# Designing a minibinder against a Dabb family protein

The target is a Dabb family protein from Bacteroidota.

Target sequence: MSFRSLKKSTVLEGPFVHMVFFWLKEPENDSSRKKFVTELKFIDKISAINRKHIGNPADTDRTVVDSTYTYSLVLSFNSRKKYDIYADHPLHLTFIENASDLWEKVQVYDSTILNS

Starting binder: DSEEEFRKLIFEISEGWDNEDIKEAVKKAVEAIEKFTKKFPKDDKKLKRRLRLMKRIYKALKKRSGKDSEKELKRFKKAIEKYEEEEERRKKR

Predicted starting complex, target first:
């Protein structure tokens, strides 16, 4: 460890954020859930991804919280170019092909970091 | 097993994709897909899934390569057509 002081950052690294919410056709079906998670692992090897968060609805009960989705996928990228590489990446396409029959709806939000 | 070989194809194309070497990715994709037109998977569901994935990959390669790989992309498309012919043959049996 060098003598440099470690600075804790609260910024989600990556100026481009791709947020995806999946509604499965059968969200209570354990086999469908397992298949979704297994197939999503194809994207683990895509080097264009900066940071990744895969989740499910949190147990929060405020009225503004939408907990109706089954899985969330939040990816950050260091540039729009890196996102474009991911979007058509053969491993990403393989996930879609193998898993897309599992969901009935997908909602996507793409955002860029605010200028400060 | 032809399924393991097909997965290896996806990873080989992905290496070219990761390195932003689209000409190499197209070259690898064409070499592999032509090999896979010589022996189709026995399972009809695997054939259909493979065909759909090859079509998605074709669209991505064409979008990224533009005119630079027209000859190779035509070979890829011909291999897709052979899969479509095999799928149609199986519907008639």
């Amino acid at each position: 460890m060098s003598f440099r002081s470690l600075k804790k950052s609260t910024v989600l690294e990556g100026p481009f954020v791709h947020m995806v919410f999946f509604w499965l056709k059968e969200p209570e079906n354990d086999s469908s859930r397992k298949k979704f998670v297994t197939e999503l692992k194809f994207i683990d090897k895509i080097s264009a991804i900066n940071r990744k968060h895969i989740g499910n609805p949190a147990d929060t009960d405020r009225t503004v919280v939408d907990s109706t989705y089954t899985y969330s996928l939040v990816l950050s990228f260091n540039s729009r170019k890196k996102y474009d590489i991911y979007a058509d990446h053969p491993l990403h396409l393989t996930f879609i092909e193998n898993a897309s029959d599992l969901w009935e709806k997908v909602q996507v939000y793409d955002s860029t970091i605010l200028n400060s | 097993d032809s399924e393991e070989e097909f997965r290896k194809l996806i990873f080989e194309i992905s290496e070219g994709w990761d390195n932003e070497d689209i000409k190499e990715a197209v070259k690898k994709a064409v070499e592999a897909i032509e090999k896979f037109t010589k022996k189709f998977p026995k399972d009809d569901k695997k054939l259909k899934r493979r065909l759909r994935l090859m079509k998605r990959i074709y669209k991505a390669l064409k979008k990224r390569s533009g005119k630079d790989s027209e000859k190779e992309l035509k070979r890829f498309k011909k291999a897709i057509e052979k899969y479509e012919e095999e799928e149609e043959r199986r519907k008639k049996r």

All structures and binding outcomes described here are computed by a model, and none has been measured.

## I10V/S14P/L53D

Q: Binder residues I10 and S14 rest on target P90 and L91, respectively, while L53 lies against target L93, T94 and E97. What does I10V/S14P/L53D do?

A: The variant underperforms the starting design in silico by a wide margin and cannot be placed reliably. Proline may disrupt helix 1, and aspartate brings a negative charge near target E97, but the effects cannot be separated.

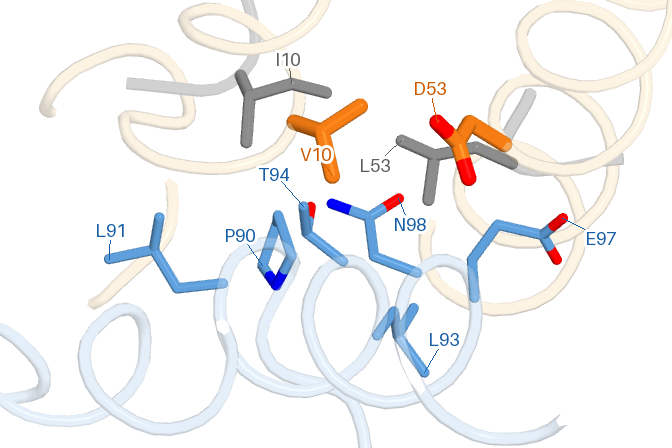
L53D and I10V laid onto the earlier pose near target P90, L93, T94 and E97, with old side chains gray, new ones orange and target residues blue. In every panel, a dashed line is a polar contact in that particular model; the discussion ignores those that don't recur across predictions.

## D18N/R49Q

Q: D18, in helix 1, hydrogen-bonds to target H89, and R49, in helix 3, leans on target E97. How does neutralizing both with D18N/R49Q fare?

A: It outperforms the start in silico and becomes the parent, the design on which further variants are built. N18 keeps its bond to H89 and adds hydrogen bonds to target S47 and the backbone of K45 and S47. Q49 bonds to target N98 and the E97 backbone. Amides both donate and accept hydrogen bonds, which may suit these polar sites.

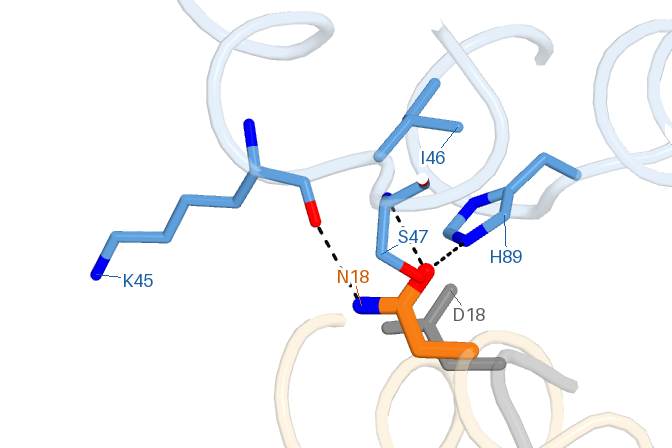
D18N beside target K45, I46, S47 and H89.

## I13F/E20Q

Q: I13 touches target P90, while the loop residue E20 contacts target I85 and forms salt bridges with K81 and K82. What follows from I13F/E20Q?

A: In silico, this variant underperforms and is set aside. F13 still meets P90 and Q20 still meets I85, but the lysine salt bridges vanish, as does the one between binder K63 and target D88. Lost charge pairing is a plausible cause.

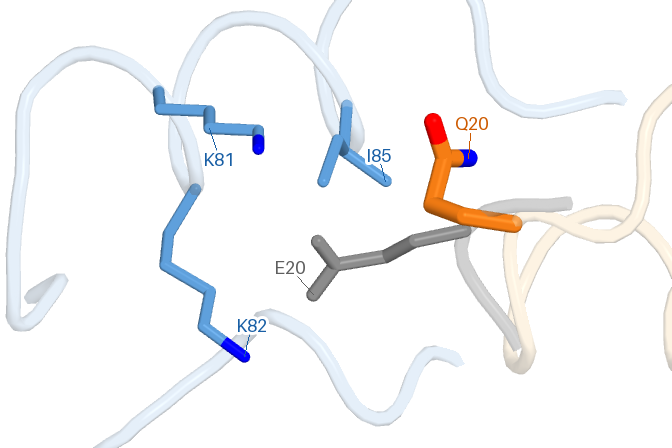
E20Q with target K81, K82 and I85.

## W17K/Q49D/R52H

Q: W17 covers target D88, H89 and P90 and bonds to the I85 backbone. Q49 bonds to target E97 and N98, and R52 pairs with E97. How does W17K/Q49D/R52H compare?

A: It badly underperforms the parent in silico, with no dependable binding geometry. Losing the broad ring could hurt, as could making the binder more negative opposite target E97.

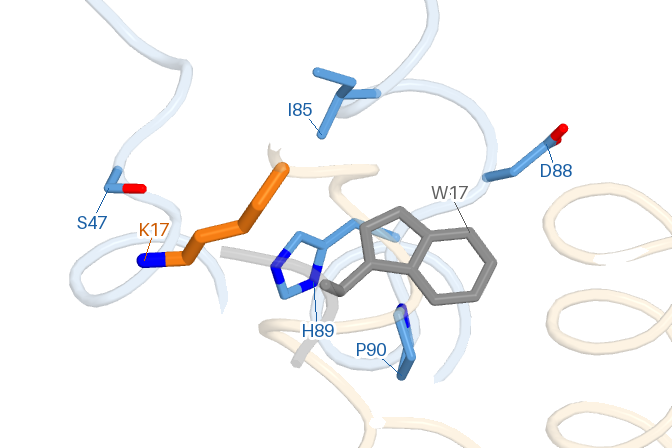
W17K laid onto the earlier pose near target I85, D88, H89 and P90.

## I13L/R52Y/R64K

Q: I13 meets target P90, R52 forms a salt bridge with target E97, and R64, in helix 3, rests on target I85. What happens with I13L/R52Y/R64K?

A: The parent stays, since the variant underperforms it heavily in silico. L13 retains P90, Y52 touches E97 without a salt bridge, and K64 only grazes target D84 and I85. Weaker contacts at positions 52 and 64 may both contribute.

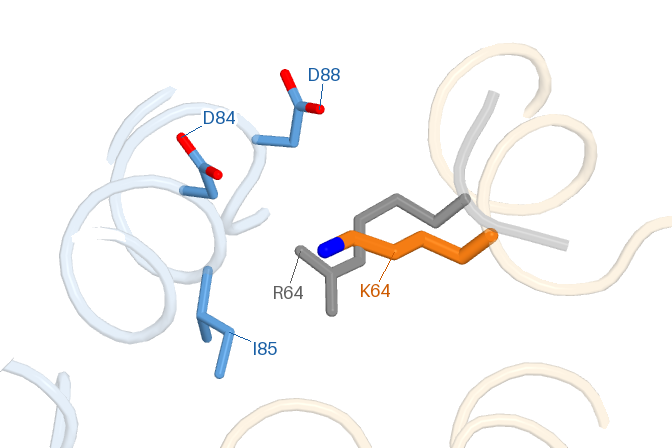
R64K near target D84, I85 and D88.

## F11H/N18L/L53H

Q: F11 nestles against target F42, K45 and L91. N18 bonds to target K45, S47 and H89, and L53 covers target L93, T94 and E97. What comes of F11H/N18L/L53H?

A: The result underperforms sharply in silico, and its position on the target is uncertain. Leucine cannot make the side-chain hydrogen bonds of N18, and the histidines put polar rings where hydrophobic groups probably fit better.

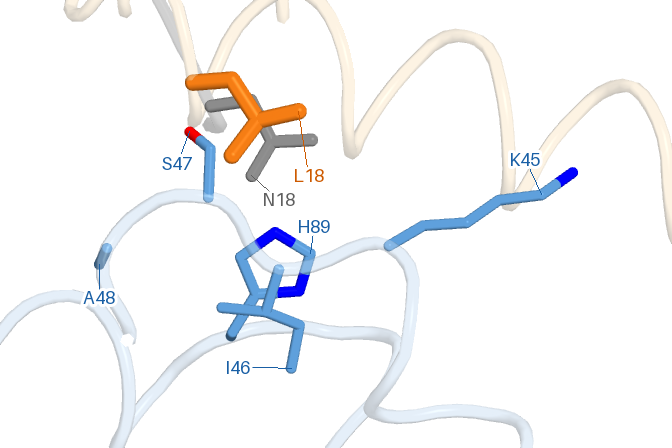
N18L beside target K45, S47 and H89.

## L53F/I57V

Q: In helix 3, L53 sits against target L93, T94 and E97, and I57 reaches target P90. Both stay hydrophobic in L53F/I57V, so how does it do?

A: It underperforms in silico and is dropped. F53 contacts P90 instead of the leucine's partners, while the shorter V57 has no consistent contact. Shape seems to matter here as well as hydrophobicity.

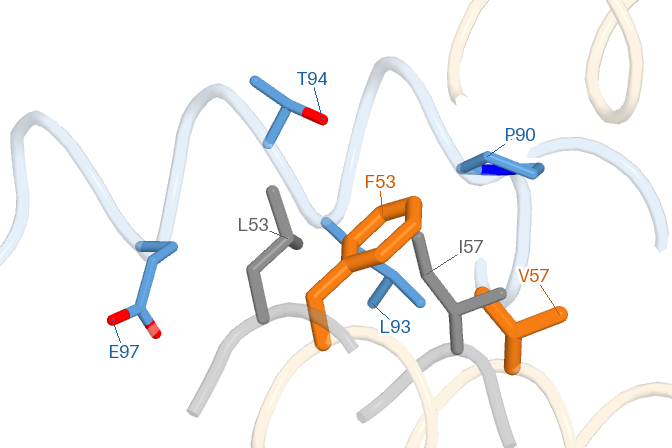
L53F and I57V with target P90, L93, T94 and E97.

## F11Y/W17F

Q: F11 touches target F42, K45 and L91. W17 spans target D88, H89 and P90 and bonds to the I85 backbone. What does exchanging these rings in F11Y/W17F bring?

A: This pair outperforms the parent in silico and is carried forward. Y11 retains F42 and L91, and F17 keeps D88, H89 and P90 without the hydrogen bond. Elsewhere, binder R64 gains a salt bridge with target D88. The tryptophan's bond appears dispensable, though the contacts do not reveal which substitution helps.

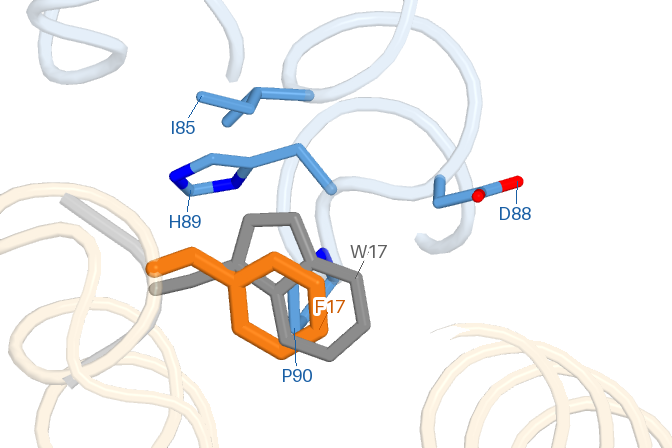
W17F against target I85, D88, H89 and P90.

## Y11Q/N18M

Q: Y11 lies on target F42 and L91, and N18 hydrogen-bonds to target K45, S47 and H89. What is the effect of Y11Q/N18M?

A: The variant underperforms greatly in silico and is discarded. Neither new residue holds a consistent contact, and binder R7, I10 and F17 also lose contacts. Removing both an aromatic surface and a polar anchor probably loosens helix 1.

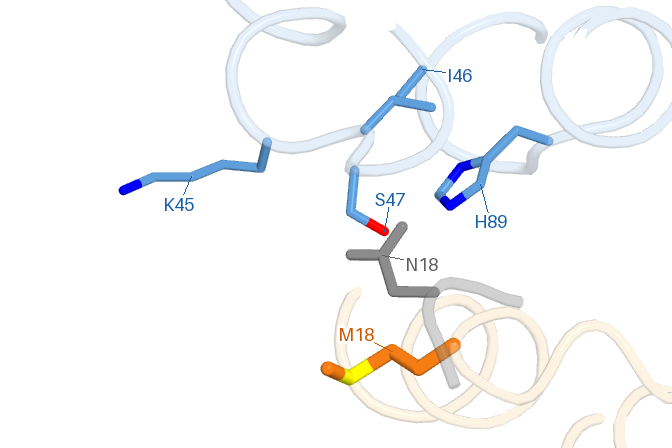
N18M near target K45, S47 and H89.

## S14M/R56W

Q: S14 faces target L91, while R56, in helix 3, touches target L93 and pairs with E97. How do the larger side chains of S14M/R56W fare?

A: They leave the design far underperforming its parent in silico, without a trustworthy placement. Crowding is a reasonable guess, since either methionine or tryptophan could push its helix away from the target.

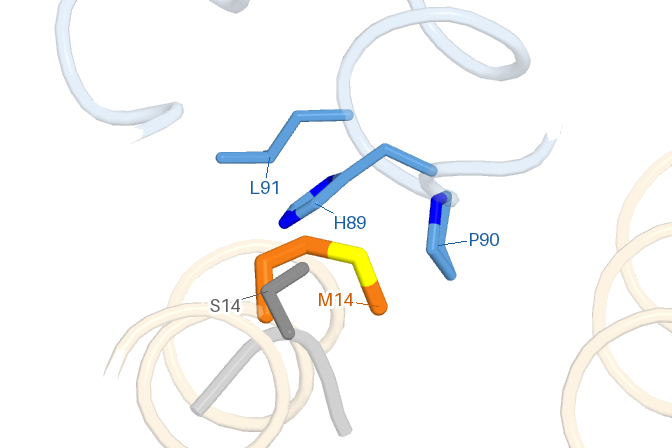
S14M beside target H89, P90 and L91.

## R52E/L53K

Q: R52 pairs with target E97, and its neighbor L53 contacts target L93, T94 and E97. What does R52E/L53K yield?

A: Here the variant underperforms by a large margin in silico, and no binding mode is convincing. Glutamate would be expected to repel E97, while lysine places a charge against the hydrophobic L93.

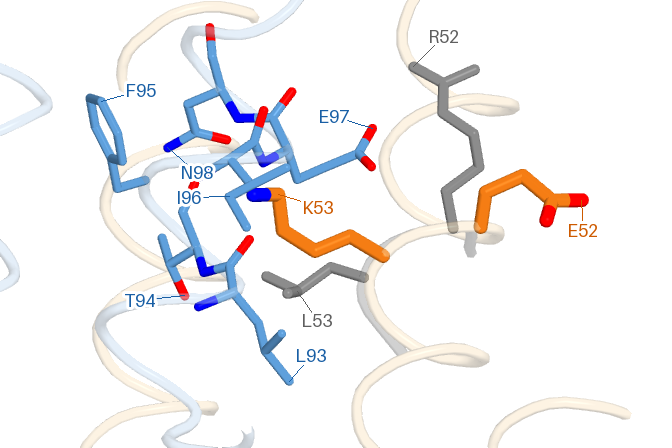
L53K and R52E laid onto the earlier pose near target L93, T94 and E97.

## Y11F/F17M

Q: Y11 contacts target F42 and L91, and F17 covers target D88, H89 and P90. Where does Y11F/F17M land?

A: It severely underperforms in silico, so the parent is kept. F11 touches target F42, K45 and L91, as it did in earlier parents. M17 holds H89 and P90 but loses D88, as does binder R64. The missing ring at position 17 is the likelier cause, though it is not tested alone.

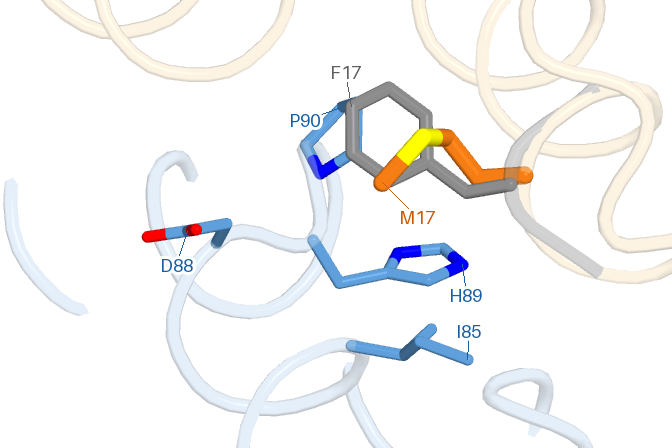
F17M with target I85, D88, H89 and P90.

## R56S/R64Y

Q: R56 touches target L93 and pairs with E97, while R64 touches target I85 and pairs with D88. What happens when R56S/R64Y removes both charges?

A: The variant roughly matches the parent in silico and does not replace it. S56 only brushes L93, but Y64 lies against D88 and hydrogen-bonds to it and to the target D84 backbone. These contacts may offset the lost salt bridges.

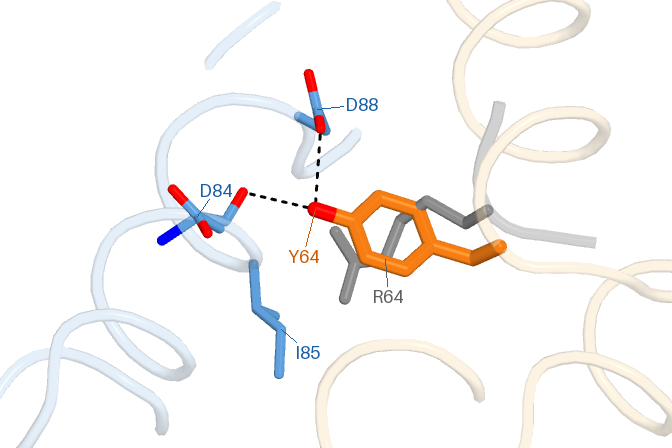
R64Y near target D84, I85 and D88.

## S14G/R56S/R64Y

Q: S14 rests on target L91, and the parent still has R56 paired with target E97 and R64 with D88. What does S14G/R56S/R64Y do?

A: It outperforms the parent in silico, and all three substitutions are kept. G14 just skims target H89 and L91, S56 brushes L93, and Y64 contacts I85 and bonds to D88. Binder R7, I10 and F17 gain target E39, T94 and I85, respectively, although I10 loses P90 and E20 loses K81.

Because R56S/R64Y alone makes little difference, S14G accounts for the gain in this background. Glycine usually destabilizes helices, but here it may let helix 1 settle closer.

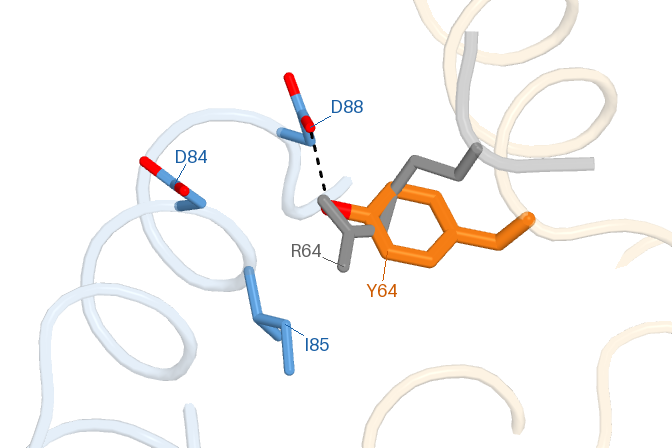
R64Y with target D84, I85 and D88.

## N18H/R52Y/K63H

Q: N18 bonds to target K45, S47 and H89, while R52 and K63 form salt bridges with target E97 and D88, respectively. How does N18H/R52Y/K63H perform?

A: In silico it underperforms drastically and finds no reliable docking position. Histidine may be too bulky to reproduce the asparagine's bonds, and both salt bridges are probably sacrificed.

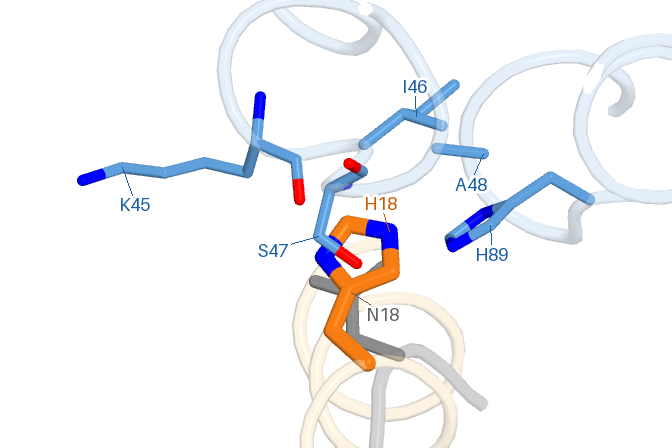
N18H laid onto the earlier pose near target K45, S47 and H89.

## R7A/I10L/I57R

Q: R7, in helix 1, pairs with target E39 and touches F42. I10 contacts target F42 and T94, and I57 meets target P90. What results from R7A/I10L/I57R?

A: This variant underperforms by far in silico, with its placement unresolved. Alanine cannot form the salt bridge, and arginine may be too long and polar for the space beside P90. The leucine's share is unknown.

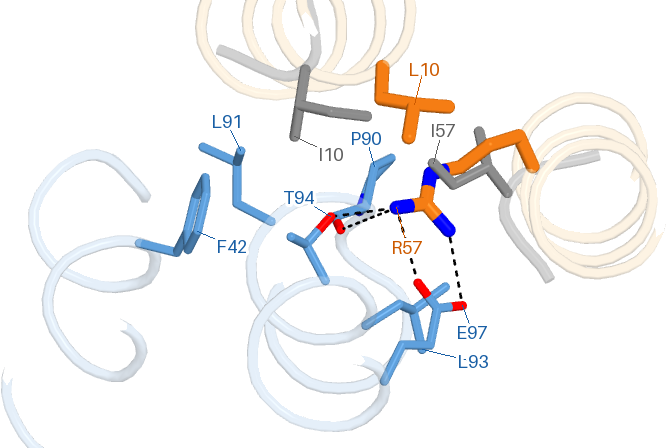
I57R and I10L near target F42, P90, L91 and T94.

## K67P/D68E

Q: K67 and D68, in helix 4, have no lasting contact with the target. What does K67P/D68E change?

A: It underperforms in silico and is not adopted. Neither new residue engages the target, yet binder F17 loses target I85 and D88, and Y64 loses I85. Proline might shift the nearby end of helix 3, but the contacts do not establish a cause.

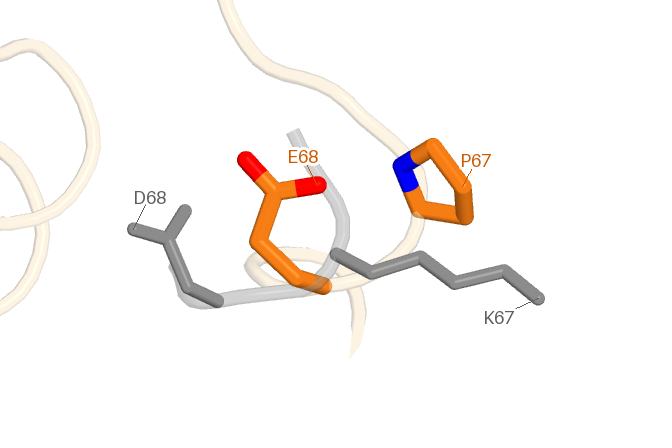
K67P and D68E, with no target residue close enough to be drawn.

## What the predictions favor

The best design carries F11Y/S14G/W17F/D18N/R49Q/R56S/R64Y. It far outperforms the start in silico, and its interface is predicted with confidence.

Final binder: DSEEEFRKLIYEIGEGFNNEDIKEAVKKAVEAIEKFTKKFPKDDKKLKQRLRLMKSIYKALKKYSGKDSEKELKRFKKAIEKYEEEEERRKKR

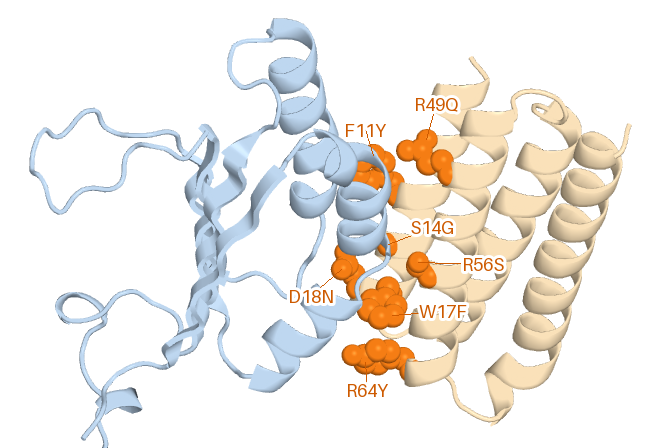
The whole final complex, with the target pale blue, the binder pale orange and side chains that differ from the start as orange spheres.

On binder helix 1, the predictions favor an aromatic ring at position 11 against target F42 and L91, and another at 17 over target I85, D88, H89 and P90. Between them, position 14 does best with glycine. Asparagine at 18 supplies hydrogen bonds to target K45, S47 and H89. R7 pairs with target E39, while I10 and I13 add hydrophobic contact.

On helix 3, they favor leucine at 53 against target L93 and T94, isoleucine at 57 against P90, and glutamine at 49 beside E97. Positive charges at 52 and 63 complement target E97 and D88. Y64 offers a ring and a hydroxyl near target I85 and D88, and position 56 tolerates serine alongside it.

The predictions disfavor bulk or proline at 14, loss of the ring at 11 or 17, larger or nonpolar residues at 18, charges at 53 or 57, and acidic residues facing target E97. Even changes outside the interface can carry a predicted cost. Since these substitutions are tested in combination, most single-position preferences remain inferences.